Substitutions in a nanobody against a YdhG-like protein

The target was a YdhG-like domain-containing protein from Micrococcales.

Target sequence: MAPFETVEAYLSALSGPSRDAVERLRATILAELPGAEERISYGIPAFFVDGRVAMYVAGWKGHVSVYPIPEGDEAYAAETAPYVAGRGTLKFPLSAPLPLELVARTARLHLNRVRGTGQPAG

Starting nanobody, numbered sequentially rather than by an antibody scheme: QVQLVESGGGLVRTGGSLRLSCAASGSILLGSEVKWYRQAPGLQREWIATIHILGFADYASSVEGRFTGSRENEETVYLYLNNLEPEDTAVYYCEVEISAYGETYWGQGTQVTVSS

In silico complex, binder last:
């Protein structure tokens, strides 16, 4: 089984509900990451800003996931807590509404990290 | 057809170490989540570790601090078993779930036996 070469090929392989969910995550993330380049990395869609990876998404049979969990304030940590699935994964079941505003905040936190105050490009 | 093969089991004394491997053909582990389970005779299969797509790992409390999972490459994941106890005696299985396709695969298992 060969890896997907493009994000479009990856999306085409998803089931309808999972595909719809990943498309919504993708649209939300792209709105927060101006100029992002989309690639396949680790076999899943990745969003690059200024040549550095900001975040990843994956579609599964019954959920979608976002990687990694960025550092945030106490309010962000509390709001993400129900979705944490291990140290680096936010997991959103397809059986519930997607928390797209939380996904948008996650993308903004990753943008700040990648472009962050005083940190050199890596 | 995708095939998963666990290996590295064997007989070891209490306190000993083993390295289990979960090997797959065709780069199947890329974009996958790998879980390890074990099943002792007469007991239910027990989840013991998850190695996530990006390489982060999480462990059941019964093995945390003693077992370590890692990805070797696109075809192999390892589970290092340290400070083994007789209660760790079981058949160990890997499970691979591939994102996008939604398919799940299991290996046939590898026996670990810990003697006192």
């Amino acid at each position: 089984m060969a890896p997907f070469e493009t994000v479009e090929a990856y999306l085409s392989a998803l089931s309808g509900p999972s595909r719809d969910a990943v498309e919504r995550l993708r649209a939300t993330i792209l709105a927060e990451l101006p100029g992002a380049e989309e690639r396949i990395s680790y076999g899943i869609p990745a969003f690059f800003v200024d040549g550095r990876v900001a975040m990843y998404v994956a579609g599964w049979k019954g959920h979608v996931s976002v990687y990694p969990i960025p550092e945030g304030d106490e309010a962000y940590a509390a709001e993400t807590a129900p979705y944490v699935a291990g140290r680096g994964t936010l997991k959103f079941p397809l059986s519930a509404p997607l928390p797209l505003e939380l996904v948008a905040r996650t993308a903004r936190l990753h943008l700040n990290r990648v472009r962050g105050t005083g940190q050199p490009a890596g | 057809q995708v095939q998963l093969v666990e290996s590295g089991g064997g007989l070891v004394r209490t306190g000993g170490s083993l390295r289990l491997s979960c090997a797959a053909s065709g780069s199947i582990l890329l974009g996958s989540e790998v879980k390890w389970y074990r099943q002792a005779p007469g007991l239910q299969r027990e989840w013991i570790a998850t190695i996530h797509i990006l390489g982060f790992a999480d462990y059941a409390s019964s093995v945390e601090g003693r077992f370590t999972g890692s990805r070797e490459n696109e075809e192999t994941v390892y589970l290092y078993l340290n400070n083994l106890e007789p209660e760790d005696t079981a058949v160990y299985y890997c499970e691979v779930e591939i994102s996008a396709y939604g398919e799940t695969y299991w290996g046939q298992g590898t026996q670990v036996t810990v003697s006192s």

Nothing was measured in a lab: every structure and every effect described here was a computational prediction.

Step 1 made I98->T in the binder's CDR3, where the isoleucine had rested against target M1. The variant was predicted to bind better and became the template, the design on which further substitutions were made. T98 left M1 and only grazed target W60, while binder A100 lost contact with target L14. These contacts did not explain the gain.

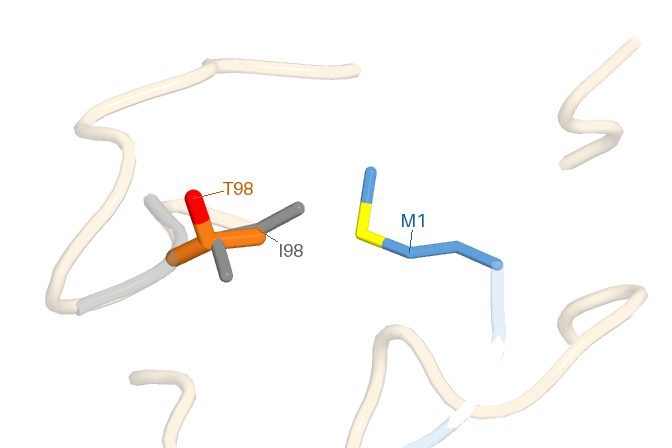
I98->T beside target M1, with the old side chain in gray, the new one in orange and the target in blue. These views use one predicted model apiece and draw its polar contacts as dashes; the discussion ignores those that don't recur across predictions.

Step 2 made L30->S in CDR1, replacing a leucine that lay against target P3 and Y42. The predicted verdict on binding was steady, and the template was kept. S30 hydrogen-bonded to the backbone of target G43, so a polar contact may have offset the lost nonpolar packing.

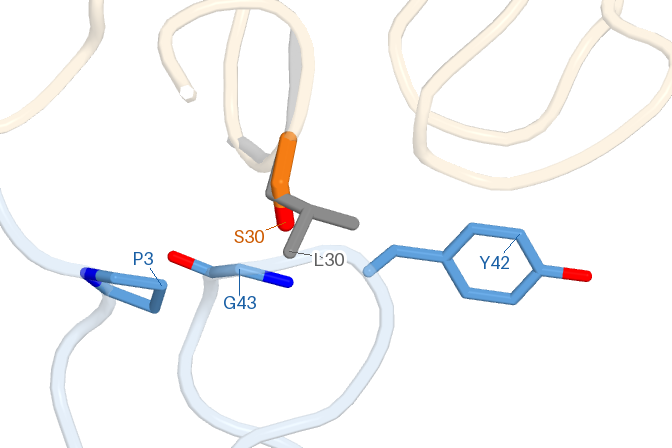
L30->S with target P3, Y42 and G43.

Step 3 made S99->D in CDR3. The serine had hydrogen-bonded to target Y10, on a helix, and sat against target W60. The computed effect on binding was strongly negative, and the substitution was dropped. The binder could no longer be placed reliably on the target. A carboxylate is costly to remove from water, and it probably suited this aromatic site much less than a small, neutral hydroxyl did.

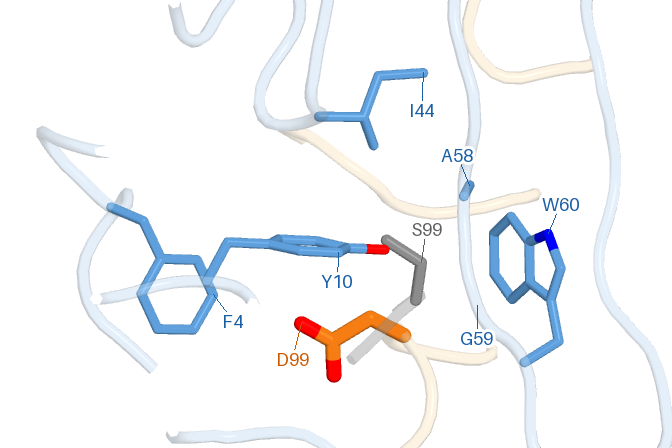
S99->D among target F4, Y10, I44 and W60.

Step 4 made S32->W in CDR1, where the serine had only brushed target W60. Relative to the template, predicted binding deteriorated sharply, so S32 stayed. W32 reached target M1, and contacts appeared elsewhere, including hydrogen bonds from binder S27 and D58 to the target backbone at M1 and G86. The large ring may have strained the loop, but the contacts themselves did not account for the loss.

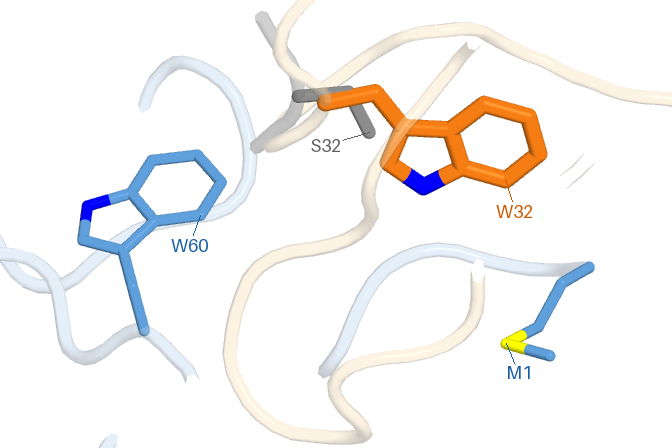
S32->W with target M1 and W60.

Step 5 combined I28->T in CDR1 with F56->W in CDR2. I28 had made no consistent contact, while F56 had lain on target loop residues P68 and G88. This variant was predicted to bind better and became the template. T28 touched target P3 and formed a main-chain hydrogen bond with target M1. W56 kept the old contacts and added target Y67 and R87, while the backbone of binder A57 also bonded to R87. The broader indole ring plausibly covered this patch more fully, though neither substitution was tested alone.

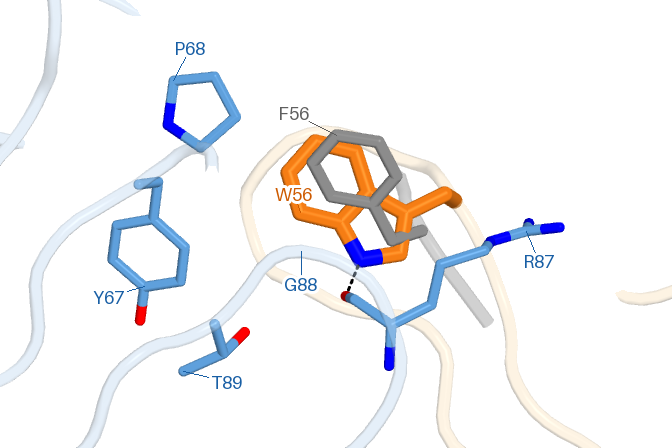
F56->W with target Y67, P68, R87 and G88.

Step 6 paired W56->Y with G102->S in CDR3. The tryptophan had spanned target Y67, P68, R87 and G88, and the glycine had skimmed target K61. The modelled verdict was little change in binding, and the template stood. The binder's new tyrosine held only G88, whereas S102 packed against K61 and hydrogen-bonded to its backbone. A loss and a gain may have cancelled, or both may have mattered little.

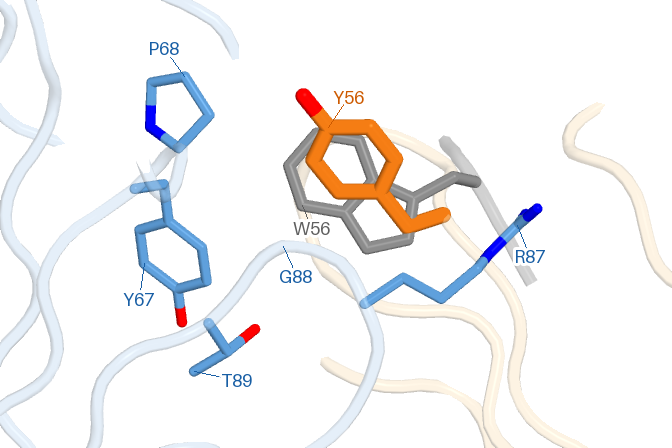
W56->Y with target Y67, P68, R87 and G88.

Step 7 made G26->D, L30->P, G31->L and S99->I. The two CDR1 glycines had formed main-chain hydrogen bonds with target M1 and Y42, respectively. L30 had touched target P3 and Y42, and S99 target Y10 and W60. The predicted effect on binding was strongly negative, and none was kept. The binder adopted a different pose, with P30 on target Y67, I99 on target I44 and Y67, and no lasting contact from D26 or L31. Replacing flexible glycines and adding proline could have reshaped CDR1, but losing the serine hydroxyl was also a plausible cause.

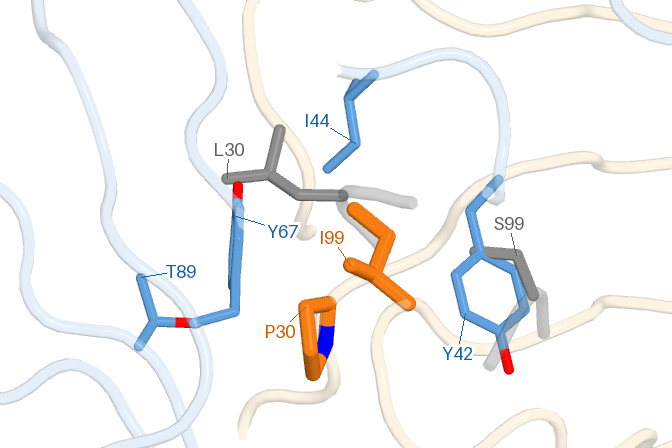
S99->I and L30->P with target Y42, I44, Y67 and T89, the old binder superimposed on the new pose.

Step 8 made G31->D, L54->I, Y101->S and G102->D. G31 had bonded to the backbone of target Y42, and L54 in CDR2 had nestled among target Y42, Y56 and Y67. Y101 had covered target M1, F4 and A13, and G102 had grazed target K61. Against the template, computed binding deteriorated greatly, and the set was discarded. D31 and I54 preserved the old contacts and D102 leaned on K61, but S101 disengaged, and binder S27 and T28 lost their hold on the target's N-terminus. That loosening may have contributed, although no single substitution could be blamed.

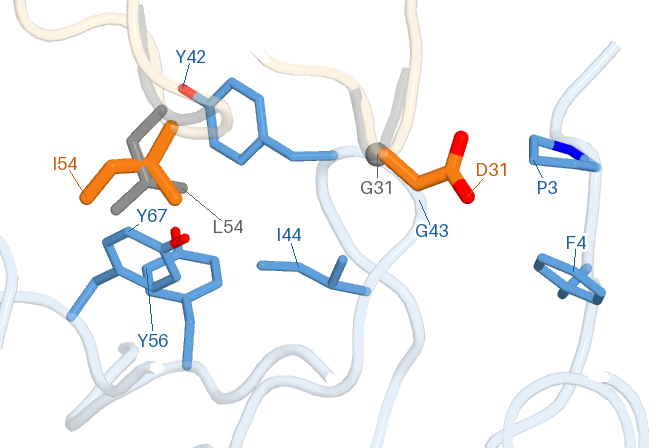
L54->I and G31->D with target Y42, G43, Y56 and Y67.

Step 9 made S99->K, replacing the serine that bonded to target Y10 beside target W60. The variant was predicted to bind far worse and was set aside. As with aspartate, no dependable binding arrangement emerged. Since both charges fared badly, the likely problem was fitting a larger, charged group here, whatever its sign.

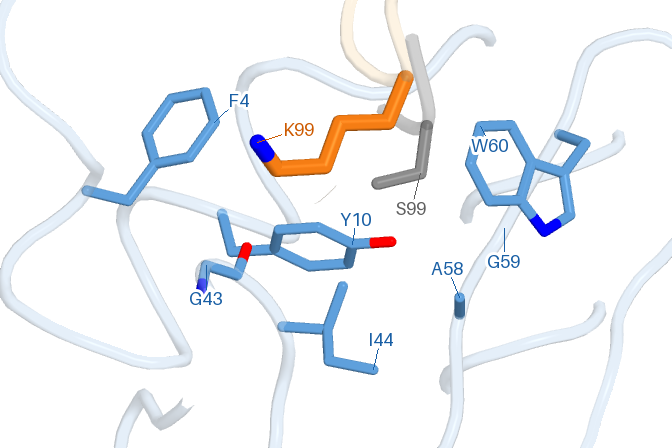
S99->K among target F4, Y10, I44 and W60.

Step 10 made S27->V, H52->N, I53->V and Y101->L. S27 had bonded to the backbone of target M1. In CDR2, H52 had lightly touched target A85 and T89, and I53 had packed against target Y42, I44 and W60. Y101 had lain on target M1, F4 and A13. The predicted verdict was improved binding, and all four entered the template. N52 hydrogen-bonded to target T89 and met target Y67, V53 contacted target I44, W60 and Y67, and binder E33 gained a salt bridge with target K91. Because V27 and L101 made little or no contact, the smaller CDR2 residues may have helped by letting the binder settle against the target's strands.

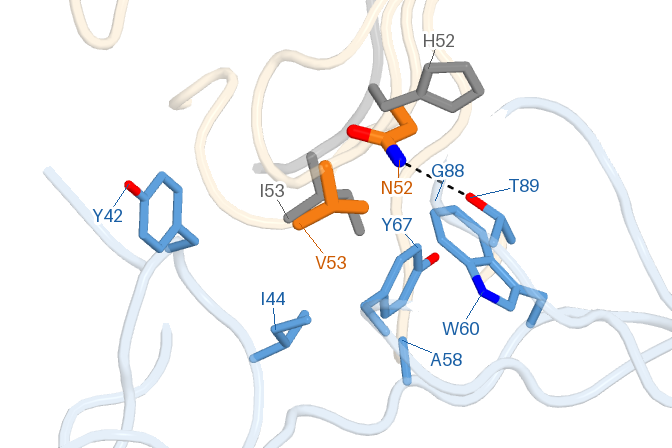
I53->V and H52->N with target I44, W60, Y67 and T89.

Step 11 made L30->V and L54->F. Both leucines had touched target Y42, and L54 also target Y56 and Y67. The expected effect on binding was about neutral, leaving the template as it was. V30 shifted to target P3, and F54 kept the same tyrosines. The binder lost the E33 salt bridge and the N52 contacts, which suggested that these were either dispensable or compensated by the new packing.

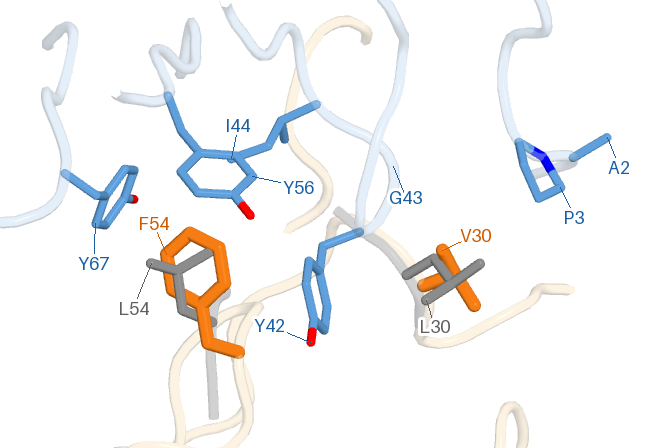
L54->F and L30->V with target P3, Y42, Y56 and Y67.

Step 12 joined D58->E in CDR2 with S99->R. D58 had touched target G86 and bonded to the backbone of target R87, while S99 had engaged target Y10 and W60. Relative to the template, modelled binding fell steeply, and neither was retained. E58 bonded to the G86 backbone instead, and R99 lay on target M1 and F4. Binder A100 slipped off target F4 and Y10, and the E33 salt bridge disappeared. Given the lysine result, the long, charged arginine was the likelier cause.

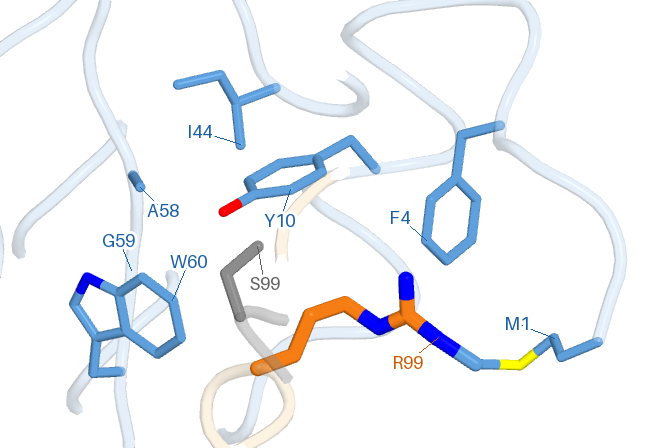
S99->R with target M1, F4, Y10 and W60.

Step 13 made V27->S, L30->S, N52->Q and E103->A. V27 and E103 had lacked stable contacts, L30 had touched target Y42, and N52 had engaged target Y67 and T89. The variant was predicted to bind worse and was not carried forward. Q52 still bonded to T89 and reached the backbone of target A85, but both it and binder V53 lost Y67. S30 made only glancing contact, and the E33 salt bridge was gone. The longer amide may have nudged CDR2 outward, though its effect was not isolated.

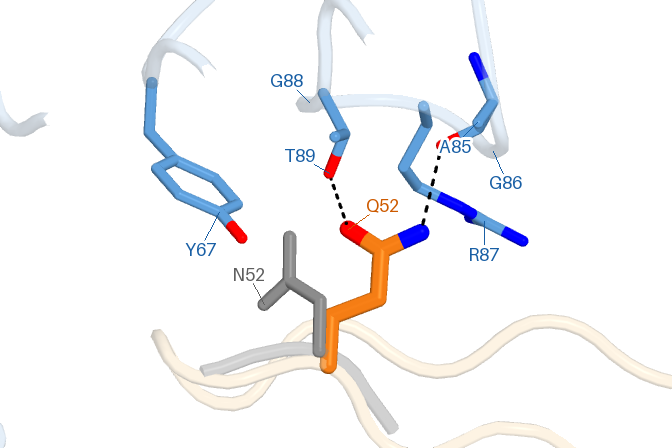
N52->Q with target Y67, A85 and T89.

Step 14 made V53->I and L101->Y, restoring two starting residues. V53 had touched target I44, W60 and Y67, and L101 had just reached target F4 and A13. The computed verdict on binding was steady, so the template remained. I53 added target Y42, and Y101 again covered target M1, F4 and A13. This pointed to H52->N or S27->V as the source of the gain in step 10, with the contacts favoring the asparagine.

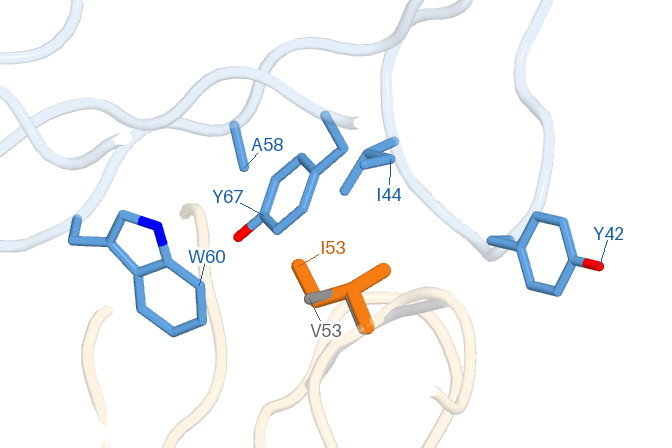
V53->I with target Y42, I44, W60 and Y67.

Step 15 made E33->R in CDR1 and S99->G. Both old residues had lain against target W60, with E33 also pairing with target K91 and S99 bonding to target Y10. The predicted effect on binding was strongly negative, and the pair was rejected. R33 placed a positive charge near K91, G99 lost Y10, and binder A100 lost its main-chain bond to target G59. Charge repulsion and a looser CDR3 without the hydroxyl could each have contributed.

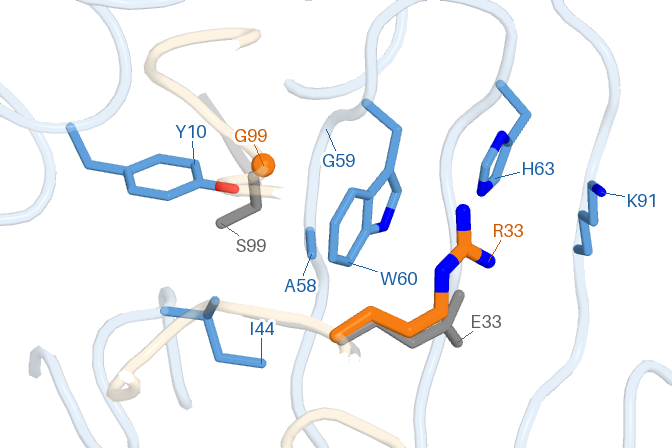
S99->G and E33->R with target Y10, G59, W60 and K91.

Step 16 made S32->A, E33->V, E97->D and A100->S. S32 had grazed target W60, E33 and E97 had packed against it, and E33 had paired with target K91. A100 had touched target F4 and Y10 and bonded to the backbone of target G59. Compared with the template, predicted binding deteriorated severely, and none was adopted. V33 kept W60 but could not form a salt bridge, A32 and D97 scarcely reached W60, and S100 retained only F4. Several weakened contacts probably added up.

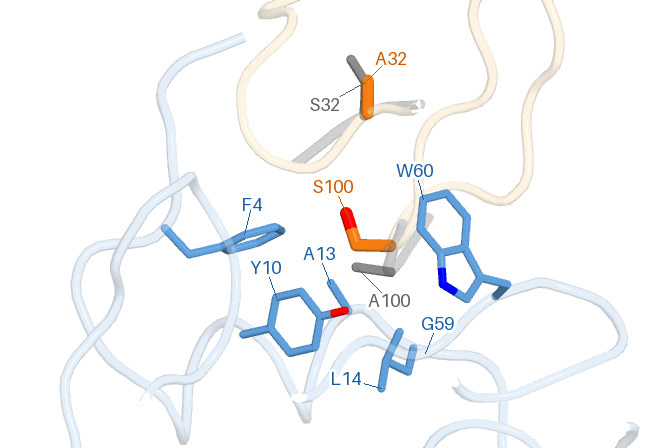
A100->S and S32->A with target F4, Y10, G59 and W60.

The best design was the template from step 10, carrying S27->V, I28->T, H52->N, I53->V, F56->W, I98->T and Y101->L. It was predicted to bind far better than the starting nanobody, and its interface was modelled with confidence.

Final sequence: QVQLVESGGGLVRTGGSLRLSCAASGVTLLGSEVKWYRQAPGLQREWIATINVLGWADYASSVEGRFTGSRENEETVYLYLNNLEPEDTAVYYCEVETSALGETYWGQGTQVTVSS

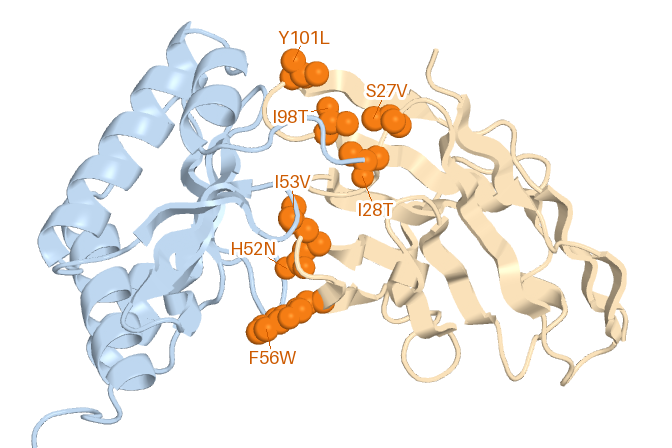
The final complex, with the target in pale blue, the binder in pale orange and the side chains that differ from the start as orange spheres.

The predictions most clearly favored a small, neutral hydrogen-bonding residue at binder position 99, where serine met target Y10 and W60. Aspartate and lysine were each very damaging alone, and every combination containing isoleucine, arginine or glycine there also fared far worse. Beside it, the favored designs kept a small, nonpolar A100 against target F4 and Y10, along with main-chain bonds from A100 to target G59 and from binder G31 to target Y42.

On evidence mostly from combined substitutions, the predictions also favored a short amide at binder position 52 for target T89, hydrophobic residues at 53 and 54 for the patch around target Y67, and a broad aromatic ring at 56 over target P68, R87 and G88. Binder glutamates 33 and 97 lay against target W60, with E33 complementing target K91. Binder positions 30, 53, 54 and 101 tolerated some variation. Besides replacing S99, the changes the predictions argued against were tryptophan at binder position 32 and, less certainly, a positive charge at 33.